The target was a phasin family protein from the Rhizobium/Agrobacterium group.

Target sequence: MDWNNILTKQADTARRAVQSVPRILSHPALSFDQCTRLLTEITSTRFKLDMIQARIVAEGAPLSFTTVAAQLGQIWAELSNATAQRLKAFDEPIAA

Starting nanobody, numbered sequentially along the chain: EVQLVESGGGQVETGGSLRLSCQASGSTLSEYLVAWFRQRPGKEREFVATISASGRYTTYGSSVKGRFTISRDNAKSTVYLQMNSLKPEDTAVYYCYAVGGAYNSWGQGTQVTVSS

Predicted structure:
């Protein structure tokens, strides 16, 4: 496995998401359905990173790769939290 | 820390019904948006349904809309997935996932097998 290449691609994806996710979440016309789809994409990426981390360990590759995968996982965890907060806002009452 | 446990999986014939449950241990689910995902053999995990913390908002994946119903009972800290008109394509491991408050968590999954 070329873990440098795999993790570089994952880092590029995370960097783009850090820029785009806050903009999506701030859009005034964002619907519950659209926000849920964003959450599902973030969740799918977190599962992929979990599998990458497990594969690095199983192959006996340098554990520094797992550190990078964990750092990327934290980025996606923060984006998940932001998306969850936006989803929670749909439940809050609207002032009359 | 929130620990999620899925239950209610099993084997059922095409056209049958099952009800899955997702419960939290060590905490309450009432603060959490809960989603169900599934992983079919050889496929990536896919979205099934979501319910907001209050239960006021729901969304369904296109392949299950009209057949599955997500609901919650916050007094019991439980989220349900009622699965009707089951098809062989619904065979998968089903996972619940809770997002909200200070925690993001998912369970270990429950197997659903739909036979012809």
């Amino acid at each position: 496995m070329d873990w440098n290449n795999i993790l570089t691609k994952q880092a590029d994806t995370a960097r783009r998401a850090v820029q785009s996710v806050p903009r999506i979440l701030s859009h005034p016309a964002l619907s519950f359905d659209q926000c849920t789809r964003l959450l599902t994409e973030i969740t799918s990426t977190r599962f992929k990173l979990d599998m990458i981390q497990a594969r690095i360990v199983a192959e006996g590759a340098p554990l520094s790769f797992t550190t990078v995968a964990a750092q990327l996982g934290q980025i996606w965890a923060e984006l998940s939290n932001a998306t969850a907060q936006r989803l929670k806002a749909f439940d809050e009452p609207i002032a009359a | 820390e929130v620990q999620l446990v899925e239950s209610g999986g099993g084997q059922v014939e095409t056209g049958g019904s099952l009800r899955l449950s997702c419960q939290a241990s060590g905490s309450t689910l009432s603060e959490y948006l809960v989603a169900w995902f599934r992983q079919r053999p050889g496929k990536e995990r896919e979205f099934v349904a979501t319910i907001s913390a209050s239960g006021r908002y729901t969304t369904y994946g296109s392949s299950v809309k009209g057949r599955f119903t997500i609901s919650r009972d916050n007094a019991k800290s439980t989220v349900y997935l009622q699965m009707n008109s089951l098809k062989p394509e619904d065979t998968a491991v089903y996972y619940c996932y809770a997002v909200g408050g200070a925690y993001n968590s998912w369970g270990q999954g429950t197997q659903v097998t739909v036979s012809s």

Every outcome described here is a prediction drawn from computer models of the target with its binder, and neither structures nor binding were measured.

The first design made the mutation A102->S in the nanobody's CDR3, where the alanine had no consistent contact with the target. Computed binding stayed about the same. The serine only grazed the target's N81, and a hydroxyl without a firm partner probably had little to offer. The starting sequence remained the current lead.

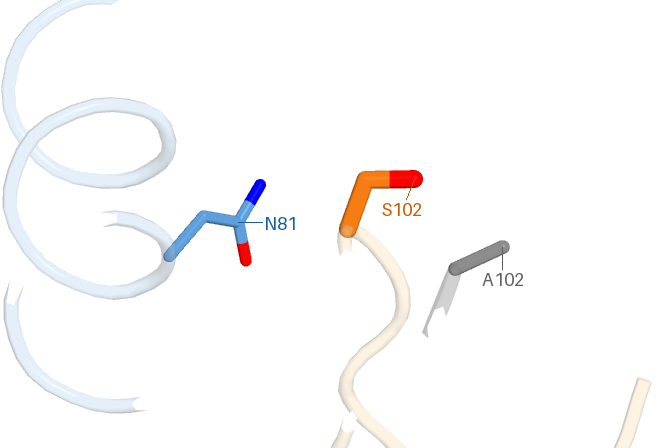
A102->S beside the target's N81, with the old side chain in gray, the new one in orange and target residues in blue. In every panel, a dashed line is a polar contact in that particular model; some don't hold up in repeat predictions, and the text doesn't count them.

In CDR1, L33->I changed a leucine that had packed against the target's F32 and L87. This mutation was predicted to stabilize the complex, and the design became the current lead. The isoleucine kept the contact with L87 and traded F32 for A84 and K88, while the binder's T59 stopped packing against the target's D33. The two side chains are equally large and both hydrophobic, so the gain presumably came from shape. Isoleucine branches closer to the backbone, which may have seated it better against the helical surface formed by A84, L87 and K88.

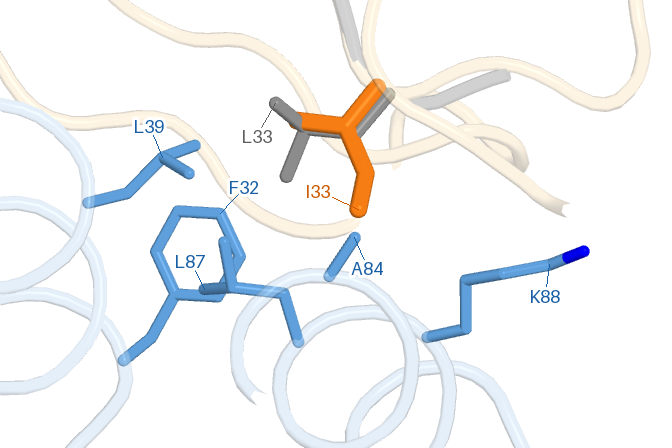
L33->I with the target's F32, L39, A84, L87 and K88.

Next came Y97->E in CDR3, at a tyrosine that rested against the target's T43. The change was expected to hurt binding and was dropped. The glutamate made a hydrogen bond to T43 in place of the packing contact, and the binder's T50 lost its packing against the target's F32. A carboxylate is costly to take out of water, and the hydrogen bond probably could not repay both that cost and the loss of a broad aromatic ring.

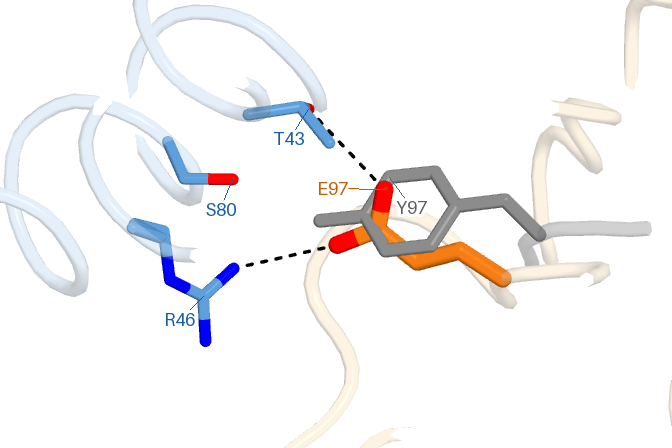
Y97->E with the target's T43, R46 and S80.

T58->N altered a CDR2 threonine that only brushed the target's F32 and D33. Predicted binding hardly moved, and the current lead was kept. The asparagine touched the same two residues just as lightly, as one might expect when one small polar side chain replaces another at the margin of an interface.

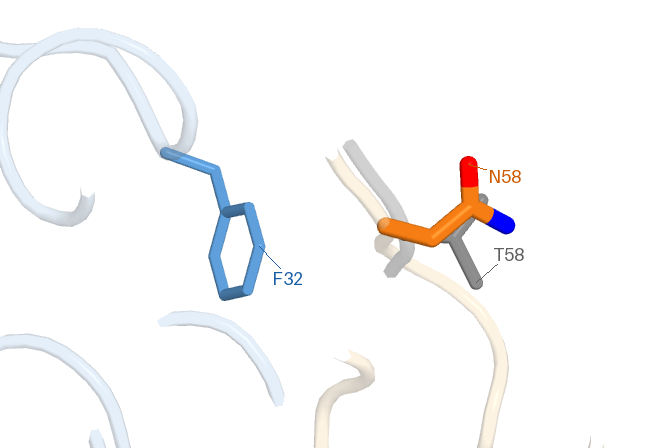
T58->N near the target's F32.

Also in CDR2, R56->K replaced an arginine that made glancing contact with the target's F90 and D91. The models showed no real change in binding, so the arginine stayed. Lysine retained a faint contact with D91, and the binder's T59 again packed against the target's D33. Both side chains are long, flexible and positively charged, which likely made them interchangeable in so loose a contact.

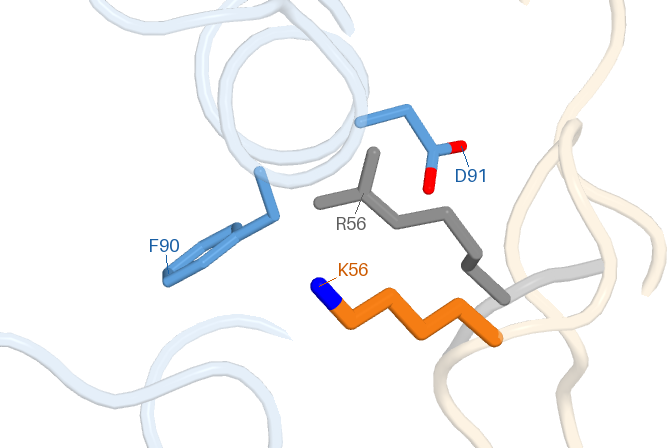
R56->K with the target's F90 and D91.

The following design carried V99->P in CDR3, where the valine packed against the target's L39 and A84. It was predicted to bind about as well as the current lead and was not adopted. Proline covered the same two residues, and the binder's Y97 picked up a hydrogen bond to the target's R46. Either compact nonpolar side chain seemed able to fill this spot, and the loop apparently accepted proline's restricted backbone without profiting from it.

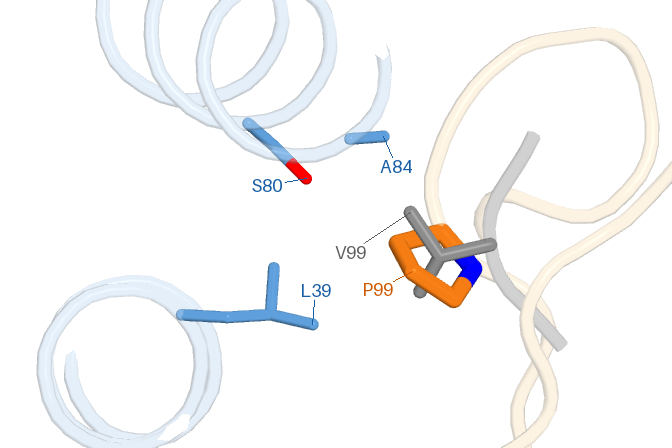
V99->P with the target's L39, S80 and A84.

Y57->F removed the hydroxyl from a CDR2 tyrosine that lay against the target's F32 and F90 and hydrogen-bonded to the backbone of F90. The effect on computed binding was negligible, and the tyrosine was retained. Phenylalanine gave up the hydrogen bond but packed against both aromatic residues, and the binder's T59 recovered its packing on the target's D33. This suggested that whatever the position contributed came mainly from the ring, with the hydroxyl being dispensable.

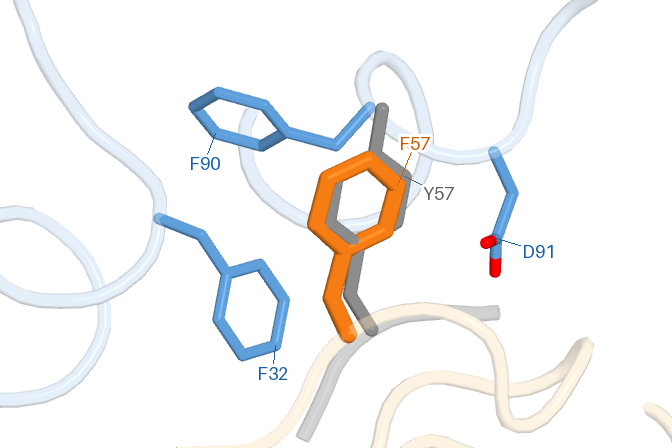
Y57->F with the target's F32, F90 and D91.

A53->L enlarged a CDR2 residue whose only contact had been a hydrogen bond from its backbone to the target's D91. Computed binding went up sharply, and this design, which also carried I33, took over as the current lead. The leucine preserved the backbone bond and reached across to pack against the target's K88, while the binder's T59 regained its packing on the target's D33.

The T59 contact had also returned in designs with no predicted gain, so the leucine's own packing was the likelier explanation. Lysine is charged only at its tip, and the methylene groups beneath offer a good surface for a hydrophobic neighbor. Alanine was presumably too short to use that surface, whereas leucine could cover it at no cost to the bond with D91.

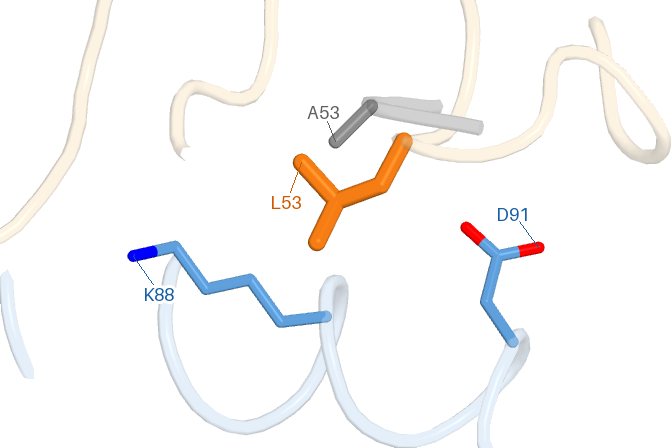
A53->L with the target's K88 and D91.

Back in CDR3, N104->Q lengthened an asparagine that scarcely reached the target's R46. The complex was predicted to be about as stable as before, leaving the current lead in place. With its extra methylene the glutamine did pack against R46, and the binder's T59 added a contact with the target's F32. Leaning one flexible polar side chain on another probably gained too little to matter.

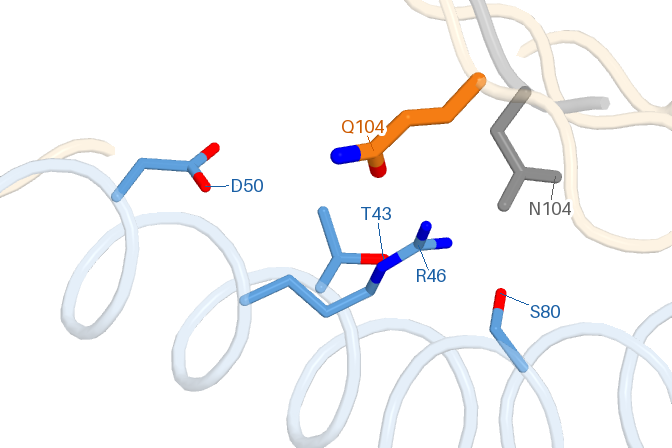
N104->Q with the target's T43, R46, D50 and S80.

A102->S was then tried on the current lead containing I33 and L53, in which the alanine still had no steady partner on the target. It was expected neither to help nor to hurt, and was set aside. As before, the serine just skimmed the target's N81, so the changes in the other loops had evidently not given its hydroxyl a useful role.

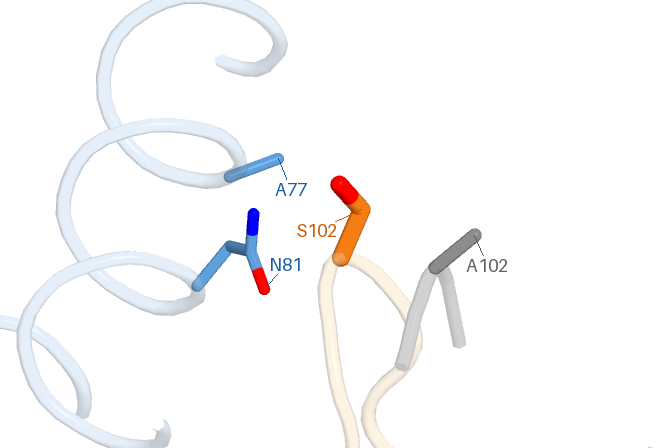
A102->S with the target's A77 and N81.

Another design put N104->W at the CDR3 asparagine that lightly touched the target's R46. This was predicted to destabilize the complex severely, and it was discarded. The tryptophan packed against R46, as glutamine had, so the contacts alone did not account for the drop. One possibility was that the site had room for a slim, flexible amide but could not take a large, rigid indole without strain.

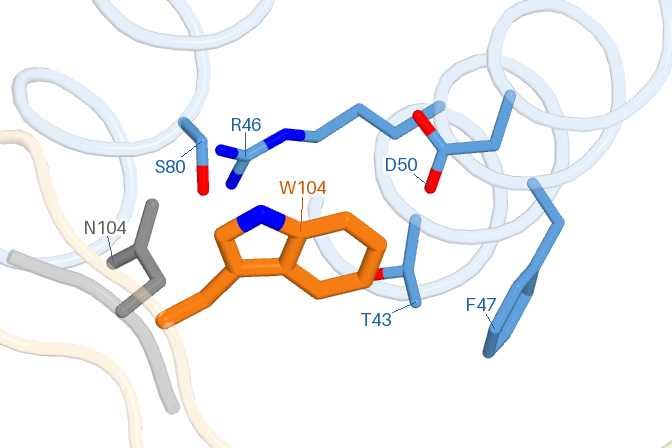
N104->W with the target's T43, R46, F47, D50 and S80.

I33->N returned to CDR1, where the isoleucine was packing against the target's L87 and K88. Computed binding fell steeply, and the isoleucine was kept. Asparagine still touched L87 but no longer packed against K88. It also set a polar amide against a hydrophobic surface, with no hydrogen bond to the target in compensation. Taken with the leucine, this suggested that the position needed a nonpolar side chain first of all, and that shape then decided how well it fitted.

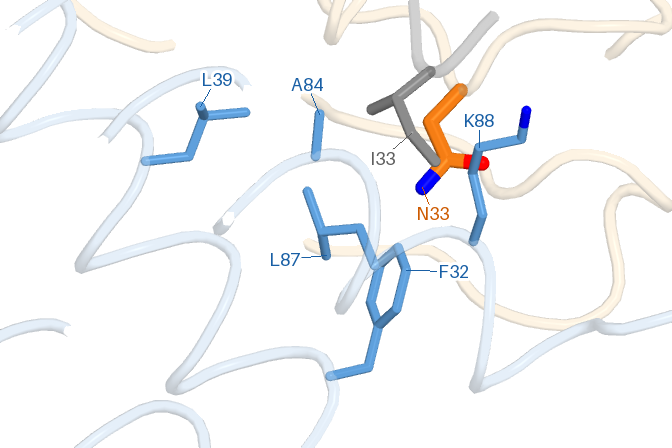
I33->N with the target's F32, L39, A84, L87 and K88.

Earlier in the same loop, T28->P replaced a threonine that made no lasting contact with the target. The mutation was expected to help binding, and it joined I33 and L53 in the current lead. Proline made no steady contact either, but in CDR3 the backbone of the binder's G100 gained a hydrogen bond to the target's K88. The benefit therefore looked indirect. Proline may have stiffened CDR1 and helped the neighboring CDR3 settle against the target, although the contacts could not establish that mechanism.

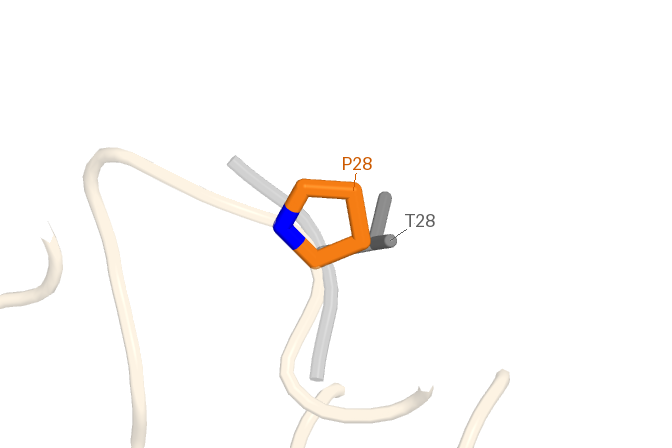
T28->P, with no target residue near enough to be drawn.

R56->K was revisited in this new background, where the CDR2 arginine only grazed the target's D91. Predicted binding was essentially unchanged, and the current lead stood. The lysine made the same marginal contact, again suggesting that nothing here depended on arginine's particular hydrogen-bonding geometry.

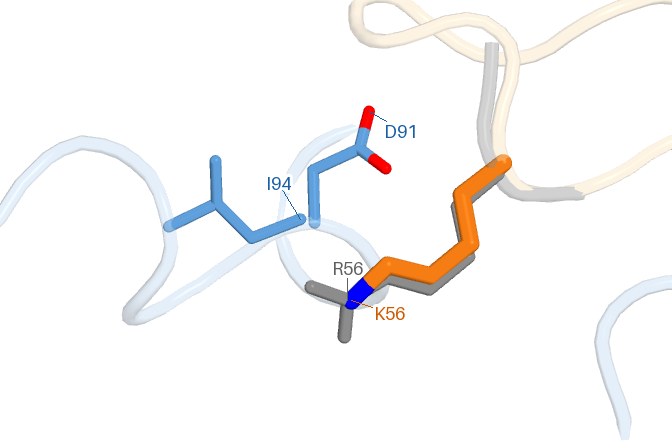
R56->K with the target's D91 and I94.

S52->V changed a CDR2 serine that packed against the target's F32 and hydrogen-bonded to its D91. The models predicted a large loss of stability, so the serine stayed. Valine packed against both residues but could not make the hydrogen bond, and the surrounding contacts shifted. The binder's I33 gained packing on the target's A84, and the binder's R56 packed against D91 and bonded to its backbone. Meanwhile the binder lost the backbone bond from its E31 to the target's K88, along with the packing of its F47 on the target's T36 and of its T50 on the target's F32.

The likely cause was that a branched hydrocarbon now sat where the D91 carboxylate had found a hydroxyl. That would both deprive the charge of a partner and crowd the loop, and the contacts gained elsewhere evidently did not make up for it.

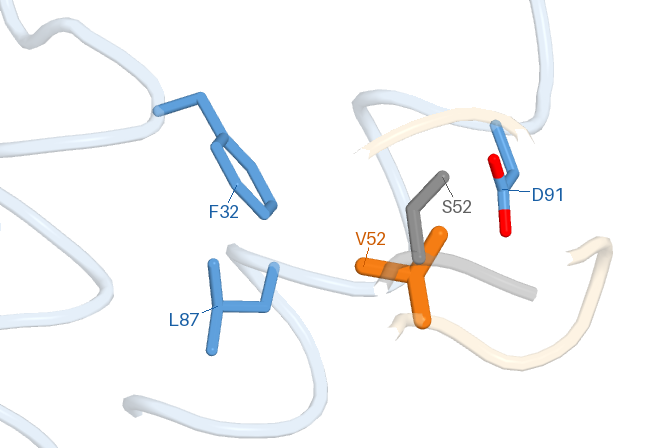
S52->V with the target's F32, L87 and D91.

With R56->H, the CDR2 arginine that brushed the target's D91 gave way to a shorter, ring-shaped side chain. Computed binding went down, and the mutation was not carried forward. Histidine touched D91 just as faintly, but the backbone bond from the binder's G100 to the target's K88 disappeared. Since lysine had been tolerated twice and histidine is mostly uncharged at neutral pH, a positive charge near D91 may have been useful even without close contact.

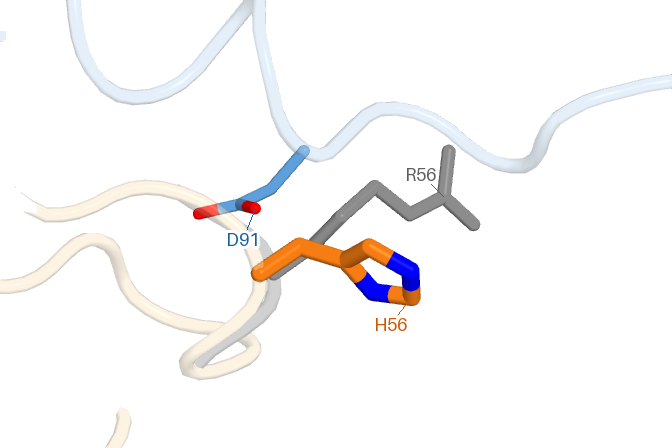
R56->H beside the target's D91.

Y97->I tested the CDR3 tyrosine, which in the current lead both packed against the target's T43 and hydrogen-bonded to it. This was expected to hurt binding badly, and the design was dropped. Isoleucine hardly reached T43. The binder's V99 and W106 gained packing on the target's A84 and F47, respectively, but the binder's G100 lost its backbone bond to the target's K88. The binder's A102 also lost both its backbone bond to the target's R46 and its packing on A77.

Neither a polar glutamate nor a hydrophobic isoleucine had been able to stand in for this tyrosine. Its combination of reach, ring surface and hydroxyl probably let it engage T43 while supporting the rest of CDR3.

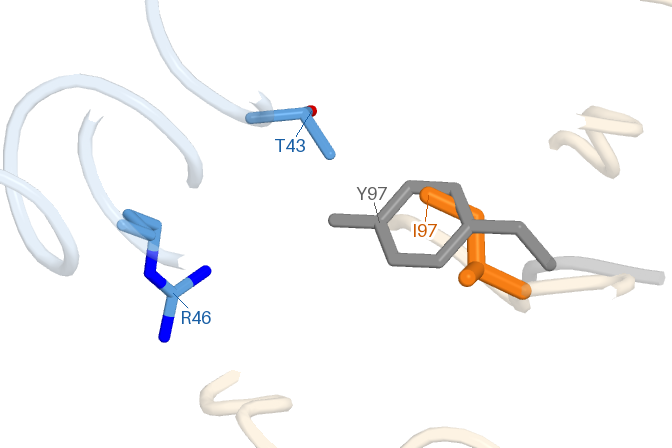
Y97->I with the target's T43 and R46.

S54->N changed a CDR2 serine that packed against the target's D91 and hydrogen-bonded to it through both backbone and side chain. Computed binding held roughly level, and the current lead was unchanged. Asparagine kept the packing and the backbone bond but lost the side-chain bond. The hydroxyl at 54 thus seemed expendable, perhaps because the binder's S52 and the loop backbone already satisfied D91.

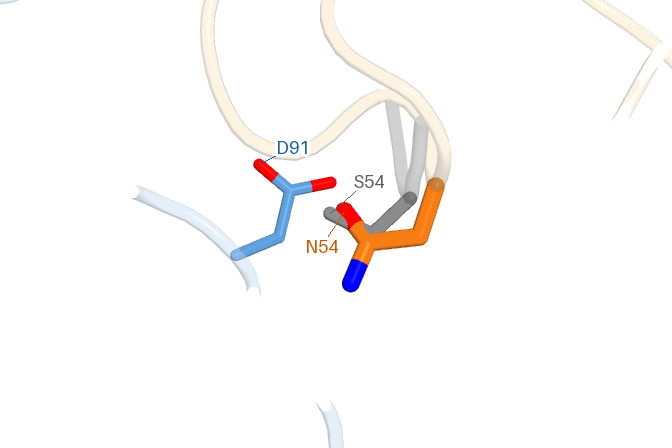
S54->N beside the target's D91.

The best design overall was T28->P/L33->I/A53->L. It was predicted to form a much more stable complex than the starting nanobody, and its interface was modeled with confidence.

Final sequence: EVQLVESGGGQVETGGSLRLSCQASGSPLSEYIVAWFRQRPGKEREFVATISLSGRYTTYGSSVKGRFTISRDNAKSTVYLQMNSLKPEDTAVYYCYAVGGAYNSWGQGTQVTVSS

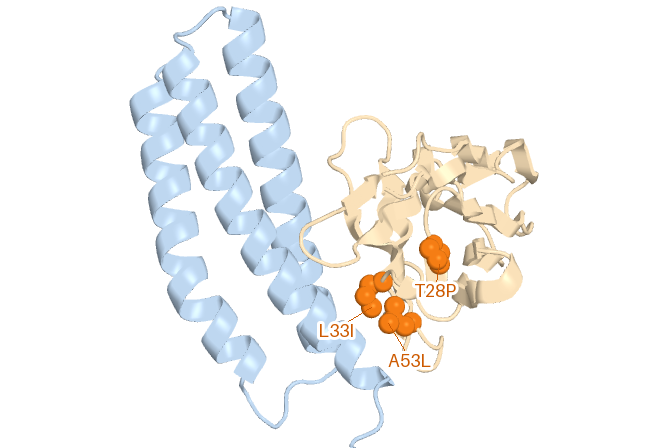
The whole final complex, with the target in pale blue, the binder in pale orange and the side chains that differ from the start as orange spheres.

The predictions favored a binder that covered the nonpolar parts of this target's helices while keeping polar partners around D91. The target's L87 and K88 were best served by isoleucine at binder position 33 and by leucine at 53, which lay against K88 and brought the largest predicted gain. The target's D91 was held by the S52 hydroxyl and the backbone at 53 and 54, with a preference for arginine or lysine nearby at 56. Either tyrosine or phenylalanine at 57 suited the target's F32 and F90, valine or proline at 99 suited its L39, and tyrosine at 97 was the best partner tried for its T43. Away from the contact surface, the models preferred proline at 28.

Other contacts in the final model came from positions that were never varied, so their preferences remained unknown. The binder's framework residues F37, R45, F47 and W106 packed along the target's T36, T40, T43 and F47, and the binder's T50 and T59 met the target's F32, D33 and T36. Backbone hydrogen bonds from binder residues 31 and 100 to 102 reached the target's R46, N81, Q85 and K88.

The models argued against a polar amide at 33, a branched hydrophobe at 52, histidine at 56, glutamate or isoleucine at 97, and a bulky ring at 104. Modest polar swaps at 54, 58, 102 and 104 made little predicted difference. An added contact was no guarantee of better computed binding, and the favored packing changes were those that fitted a hydrophobic side chain to the surface around K88 while leaving the hydrogen bonds to D91 intact.